The target is a bacterial acyl carrier protein: MEKKEIESRIKKVVAHVLKLDEEEITQDANFIFDLGADSMQSMLLIAAFEEEFDIEMDVEKAQEVQTIGGAVDFIAEYL

The starting binder is a nanobody (VHH): EVQLVESGGGVVQPGRSLRLSCAASGFRARLYGIHWVRQAPGKGLEWIGNIFIANILNYNPSLKSLVTISRDDSTNTLYLQMNSLRAEDTAIYYCARSRGIEDQFSTDIDGLGSWGKGTLVTVSS

Co-folded model of the target and the binder:
Amino acid sequence: MEKKEIESRIKKVVAHVLKLDEEEITQDANFIFDLGADSMQSMLLIAAFEEEFDIEMDVEKAQEVQTIGGAVDFIAEYL
Amino acid sequence: EVQLVESGGGVVQPGRSLRLSCAASGFRARLYGIHWVRQAPGKGLEWIGNIFIANILNYNPSLKSLVTISRDDSTNTLYLQMNSLRAEDTAIYYCARSRGIEDQFSTDIDGLGSWGKGTLVTVSS
Repeated sequence: MEKKEIESRIKKVVAHVLKLDEEEITQDANFIFDLGADSMQSMLLIAAFEEEFDIEMDVEKAQEVQTIGGAVDFIAEYL
Repeated sequence: EVQLVESGGGVVQPGRSLRLSCAASGFRARLYGIHWVRQAPGKGLEWIGNIFIANILNYNPSLKSLVTISRDDSTNTLYLQMNSLRAEDTAIYYCARSRGIEDQFSTDIDGLGSWGKGTLVTVSS
């Protein structure tokens, strides 16, 4: 799967969970500082990504990911 | 298609232990909040606890020392281990799923989406 497709699907999931417009989400956006995710929303994003991509992520390592671009790279390793 | 089926209920003596099962189908239980709730005869619903992704667990403080919740992802099955059972633990025990992944941290019984039919536990000497 191309990283561009992964990025597009990640942005849709993030927009849904965090109640944002997809257009506001850039590759360098920080989940906490730019997008406003709290610790509970971060766990929801992890679960939503697992469902979207049909993967089982290492949750502790997934929590260390800080940006949309980082999430693309992280998820790509499972696909 | 979303389905939860409780089992393992029955008659047990006071002081004994019992493990209930909740077989989930139509969804990956790992991704949702799964709750155990019970209803004693003539009483309202009492929330027991729940389990989230990464095995995050919450318990009703009054029951915390008596129960353990777990999940087996390979069988998509949840468990409720109950110890030192008393007559007051006689109830129908239900498992229930959060409405969505985004709702999984809610402990509000009214916010639960899918429920099993329940399994009866009778604690009697």

The target site comprises helix residues H16, V17, M40, M43, L44, I46, A47, A48, E50, E51 and V59 and loop residues D54, I55 and E56, forming a largely nonpolar surface beside an acidic stretch. Numbering runs sequentially along each chain, without an antibody scheme, and CDR1, CDR2 and CDR3 are the binder's recognition loops. Every verdict on binding rests on assessing the interface of a predicted structure, so neither structures nor outcomes are measured.

## Design 1

Q: The starting binder has no reliable placement on the target, so its contacts are unknown. What follows from changing its CDR2, I to K at position 53 and A to F at position 54?

A: Computed binding goes down, and both substitutions are dropped. Placement stays uncertain, and the effects of the added charge and ring cannot be separated.

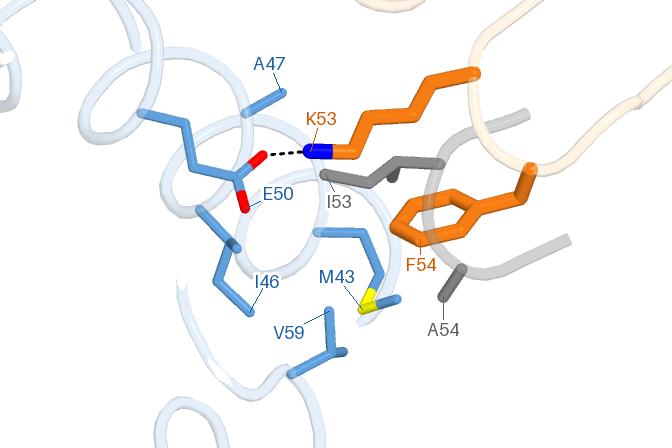
I to K at position 53 and A to F at position 54 (old side chains gray, new orange), with target M43, A47 and E50 (blue). Throughout, dashed lines are the polar contacts of just the one model drawn; only those that persist from model to model count as bonds in the text.

## Design 2

Q: What happens when two charged binder residues become aromatic, R to Y at position 28 in CDR1 and E to Y at position 102 in CDR3?

A: The pair underperforms in silico and is discarded. No dependable contacts emerge to explain why.

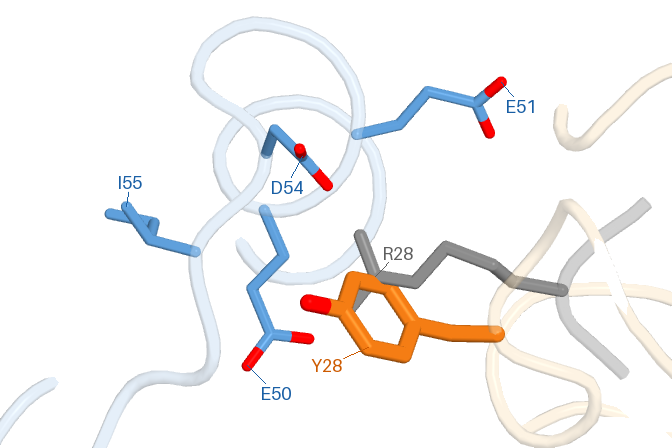
R to Y at position 28, with target E50, E51, D54 and I55.

## Design 3

Q: How do smaller CDR1 residues fare, R to G at position 28 and L to V at position 31?

A: They come out behind in the prediction, so the start stands. The complex is too uncertain to suggest a cause.

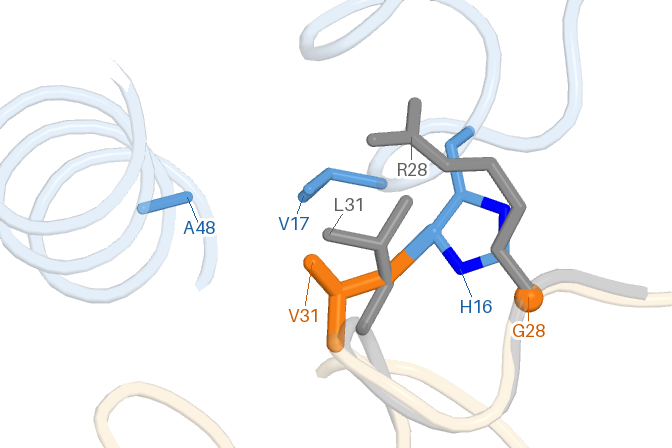
R to G at position 28 and L to V at position 31, with target H16, V17 and A48 and the old binder overlaid on the new placement.

## Design 4

Q: What does R to Y at position 28 do alone?

A: It gives a poorer predicted binder and is not kept. This tyrosine is unfavorable even with binder E102 intact, though no trustworthy contacts show why.

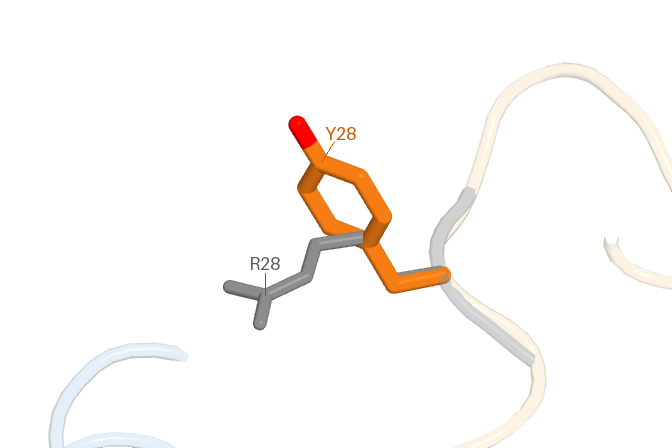
R to Y at position 28, with the old binder overlaid on the new placement and no target residue close enough to draw.

## Design 5

Q: CDR3 is trimmed, I to V at position 101 and E to G at position 102. What is the result?

A: The calculation disfavors the pair, and the start remains. Without a settled placement, lost bulk, lost charge and added flexibility are all possible causes.

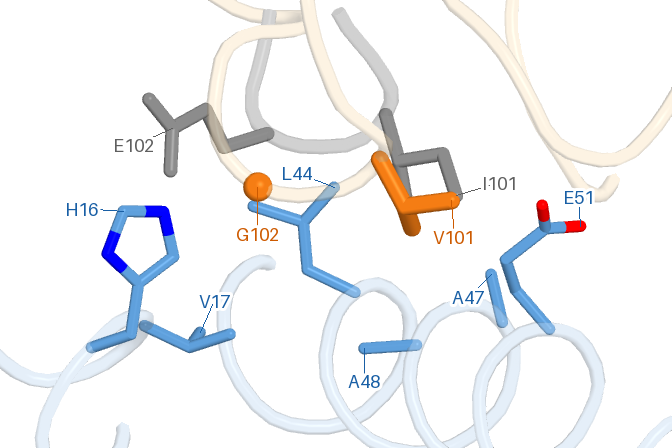
I to V at position 101 and E to G at position 102, with target H16, V17, A47, A48 and E51.

## Design 6

Q: What about a branched side chain in CDR1, A to V at position 29?

A: Predicted binding is about the same, and alanine stays. Binder V29 makes no consistent contact with the target, which may explain the indifference.

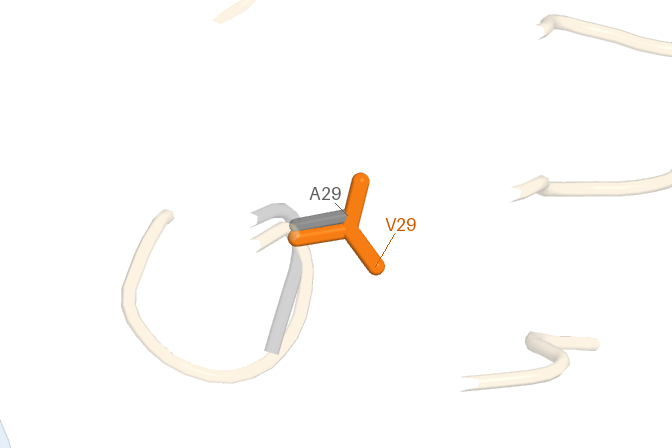
A to V at position 29, with no target residue close enough to draw.

## Design 7

Q: R to T at position 30 removes a positive charge from CDR1. How does it compare?

A: It falls behind the start in the prediction and is dropped. Arginine may suit the acidic target better, but no reliable contacts confirm this.

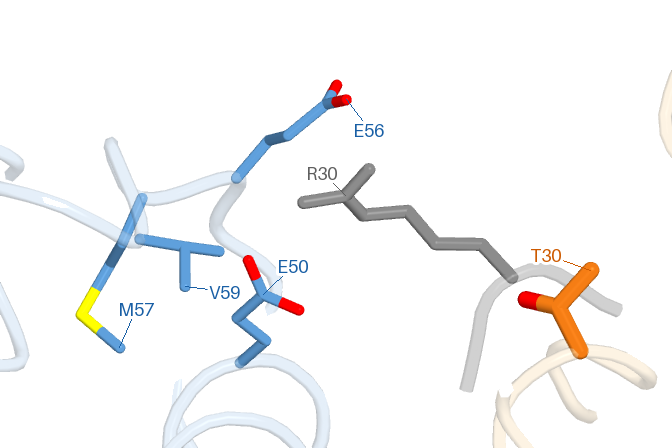
R to T at position 30, with target E50, E56, M57 and V59.

## Design 8

Q: How does a nonpolar, branched replacement in CDR1 perform, R to I at position 28?

A: It underperforms in silico, so arginine stays. The placement is again unresolved, leaving the cause open.

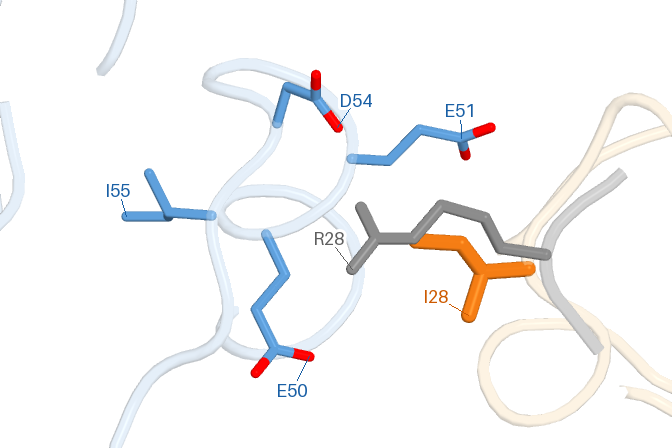
R to I at position 28, with target E50, E51, D54 and I55.

## Design 9

Q: Two nonpolar binder residues shrink, I to V at position 53 in CDR2 and F to I at position 105 in CDR3. What happens?

A: The pair comes out ahead in the prediction and becomes the best design so far. The binder now has a credible placement, with its V53 against target M43 and its I105 against target M40. Branched hydrocarbon side chains plausibly fit these flexible, nonpolar methionines, but neither substitution can be credited alone.

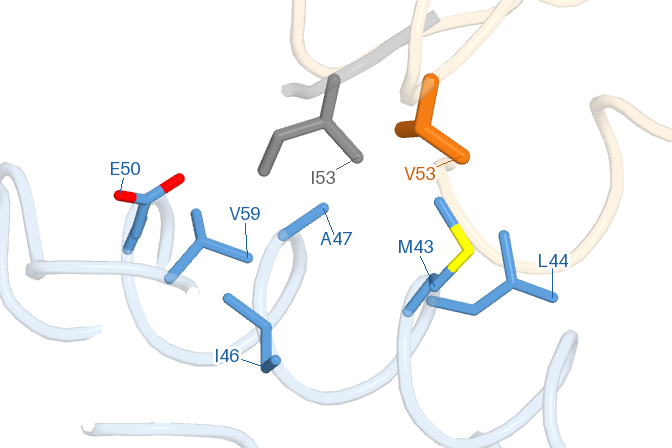
I to V at position 53, with target M43, I46 and A47.

## Design 10

Q: Binder A54 touches target M43, while binder E102 hydrogen-bonds to target H16 and lies against H16 and V17. What follows from A to R at position 54 and E to R at position 102?

A: Computed binding drops sharply, and both are rejected. The placement becomes uncertain. Arginine may crowd target M43 or be a poor substitute for glutamate beside target H16.

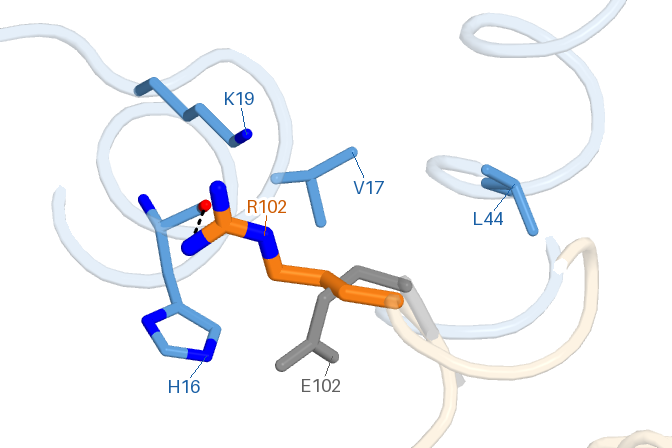
E to R at position 102, with target H16, V17, K19 and L44.

## Design 11

Q: Binder L31 rests against target A47, E50 and E51. What does L to I at position 31 do?

A: This is a poorer predicted binder, with no dependable placement, and leucine stays. Isoleucine is the same size but branches nearer the backbone, so it may fit the target helix less well.

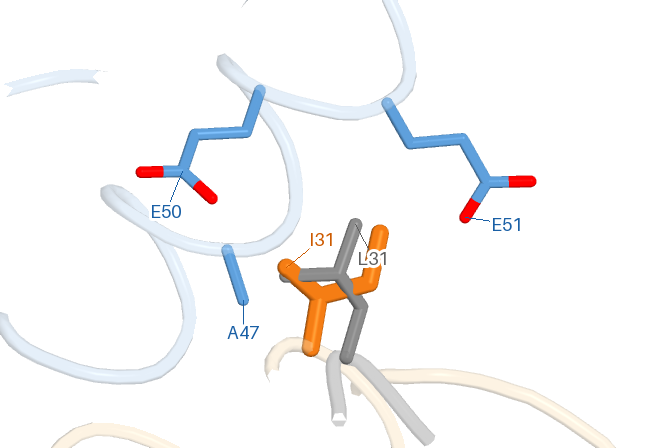
L to I at position 31, with target A47, E50 and E51.

## Design 12

Q: Binder R28 touches target E50 and hydrogen-bonds to the backbone of E50 and I55. Binder Y32 lies against target E51 and hydrogen-bonds to it. How do R to K at position 28 and Y to G at position 32 fare?

A: They are strongly disfavored by the calculation and discarded. No clear placement survives. Lysine keeps the charge while glycine removes both ring and hydroxyl, a plausible cost, although neither substitution is tested alone.

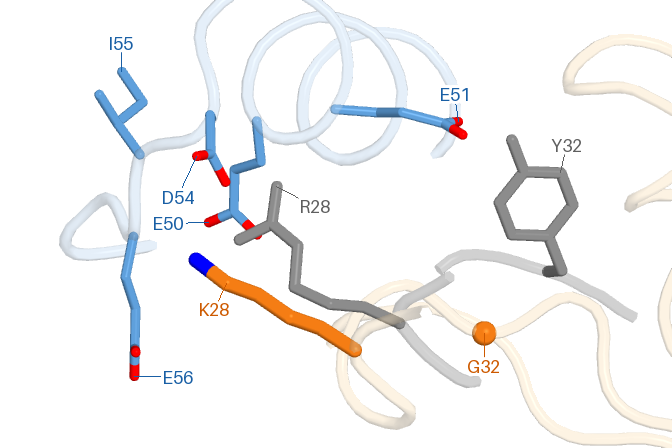
R to K at position 28 and Y to G at position 32, with target E50, E51 and I55.

## Design 13

Q: Binder V53 contacts target M43. What is the effect of V to Y at position 53?

A: Computed binding goes up, and Y53 joins I105 in the best design so far. The tyrosine lies against target M43, I46, A47, E50 and V59 and hydrogen-bonds to E50. It probably suits this border because its ring covers nonpolar surface while its hydroxyl can reach an acid.

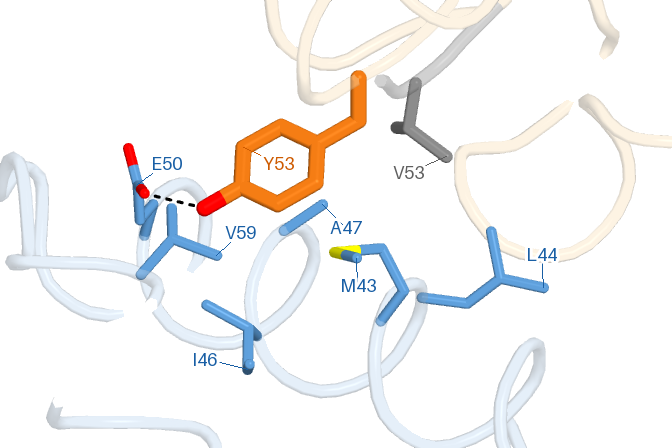
V to Y at position 53, with target M43, I46, A47, E50 and V59.

## Design 14

Q: Binder F52, in CDR2, has no persistent contact with the target. What does F to I at position 52 do?

A: It outperforms the best design so far by a wide margin in silico and is carried forward. Binder I52 has no persistent contact either, so contacts do not explain the gain. It may help the loop position the neighboring Y53.

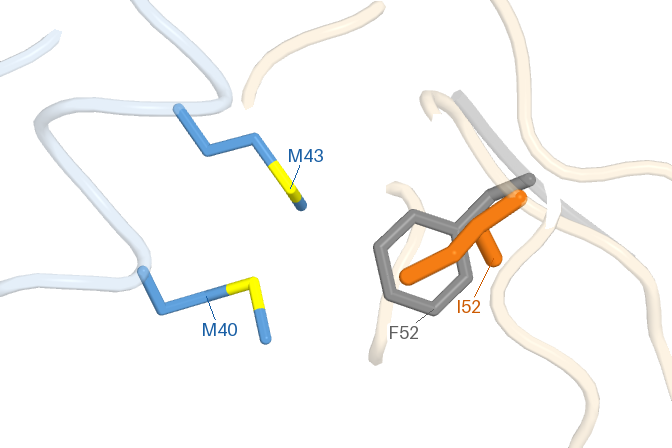
F to I at position 52, with target M40 and M43.

## Design 15

Q: Binder R28 now forms salt bridges with target E51 and D54 alongside its backbone hydrogen bonds, and binder I56, in CDR2, touches target M43. What follows from R to P at position 28 and I to Q at position 56?

A: The pair comes out far behind in the prediction and is dropped. Placement is no longer reliable. Proline may distort CDR1, polar glutamine may suit the methionine poorly, or both.

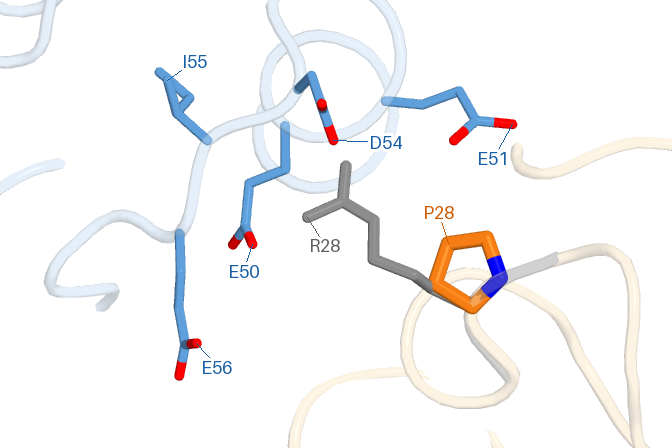
R to P at position 28, overlaid on the earlier design's placement, with target E50, E51, D54 and I55.

## Design 16

Q: Binder A54 sits against target M43. What happens without its methyl group, A to G at position 54?

A: The prediction is essentially level, and alanine is retained. Binder G54 only grazes M43, and binder Y53 loses its close packing with target E50 and V59. These particular contacts apparently add little.

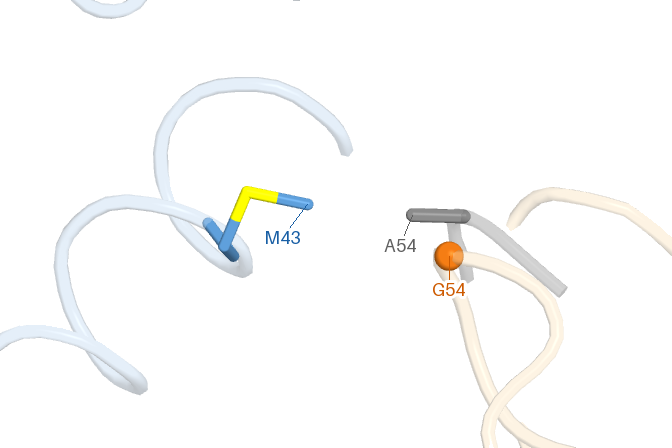
A to G at position 54, with target M43.

## Design 17

Q: Binder R28 pairs with target E51 and D54 and bonds to the backbone of E50 and I55. How does R to N at position 28 compare?

A: Computed binding hardly moves, and arginine stays. Binder N28 makes no lasting target contact, so arginine's bonds seem dispensable in this design. Exposed salt bridges often contribute little because water competes for the charges.

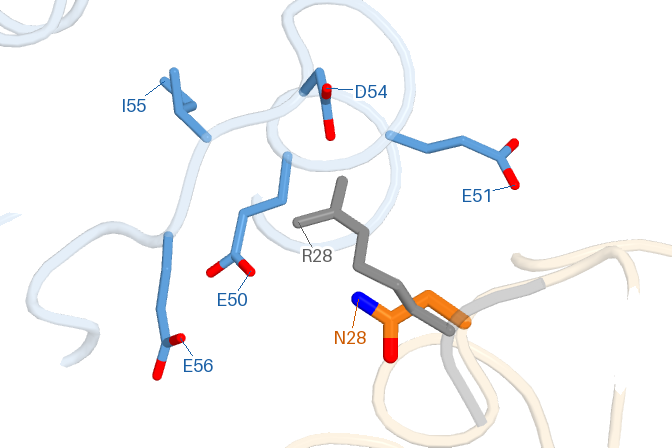
R to N at position 28, with target E50, E51, D54 and I55.

## Design 18

Q: Binder L31 touches target A47, E50 and E51, and binder I101 touches target A47, A48 and E51. What results from L to I at position 31 and I to R at position 101?

A: This is a much poorer predicted binder, and neither substitution is kept. Binder I31 loses target E50, while binder R101 loses target A47 but forms a salt bridge with E51. Elsewhere, binder R30 gains a hydrogen bond to the backbone of target M57, binder Y32 stops resting against target E51, and binder E102 loses target H16. The new bonds apparently cannot offset a disturbed fit. Since I31 is already unfavorable in design 11, arginine's share is unclear.

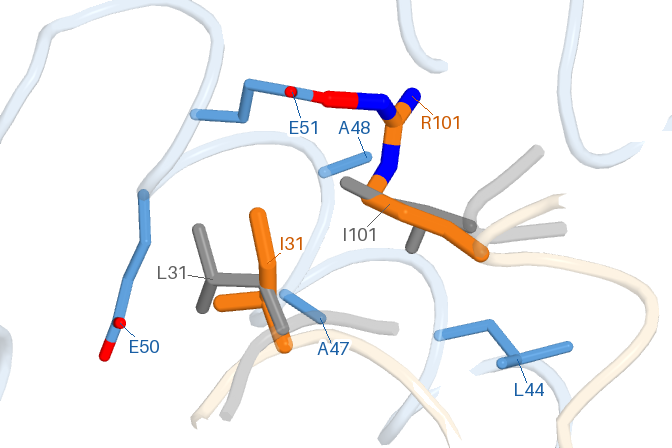
L to I at position 31 and I to R at position 101, with target A47, A48, E50 and E51.

## Design 19

Q: Binder I52 does not consistently touch the target. What does I to H at position 52 do?

A: Computed binding falls steeply, and isoleucine stays. Histidine gains no stable contact, and binder R30 loses its salt bridge with target E56. The effect is probably indirect: an aliphatic side chain may support the loop better than either the histidine or the phenylalanine ring.

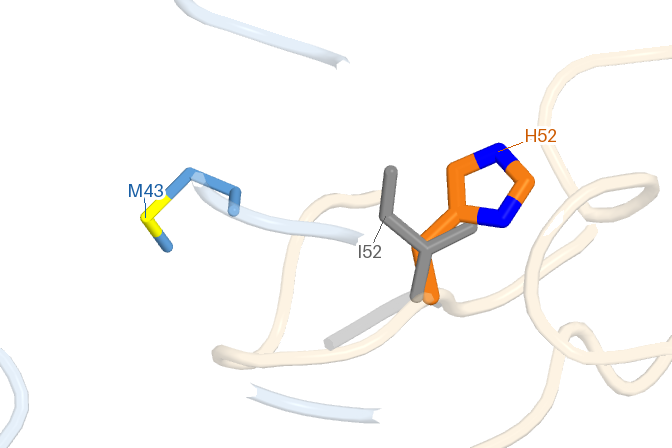
I to H at position 52, with target M43.

## The best design and what the target favors

Design 14 is the best overall, a far better predicted binder than the start, with a confidently modelled interface. It carries F to I at position 52, I to Y at position 53 and F to I at position 105.

Its sequence is: EVQLVESGGGVVQPGRSLRLSCAASGFRARLYGIHWVRQAPGKGLEWIGNIIYANILNYNPSLKSLVTISRDDSTNTLYLQMNSLRAEDTAIYYCARSRGIEDQISTDIDGLGSWGKGTLVTVSS

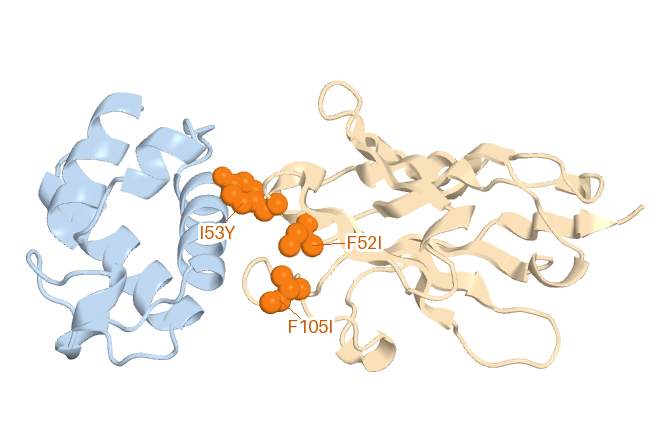
The whole final complex, with the target pale blue, the binder pale orange and side chains that differ from the start as orange spheres.

The predictions favor nonpolar cover for the target's helical surface: binder L31 and I101 around target A47, binder I56 and a small residue at 54 beside target M43, and binder I105 on target M40. Binder Q104 also rests on target L44. The clearest evidence, from single substitutions, supports leucine at 31, tyrosine at 53 and isoleucine at 52, the last without steady direct contact.

Around that surface, the favored design supplies polar partners: binder R30 for target E50 and E56, binder Y32 for target E51, and binder E102 for target H16. The last two binder residues change only in paired substitutions, so their individual value is less certain. Binder R28 looks well connected, yet asparagine does about as well in the prediction.

The calculations disfavor histidine or phenylalanine at binder position 52, isoleucine at 31 and, in the starting design, threonine at 30 and tyrosine or isoleucine at 28. They also disfavor the paired substitutions that put arginine at 54, 101 or 102, suggesting that even on this acidic target, added positive charge is no replacement for a close fit.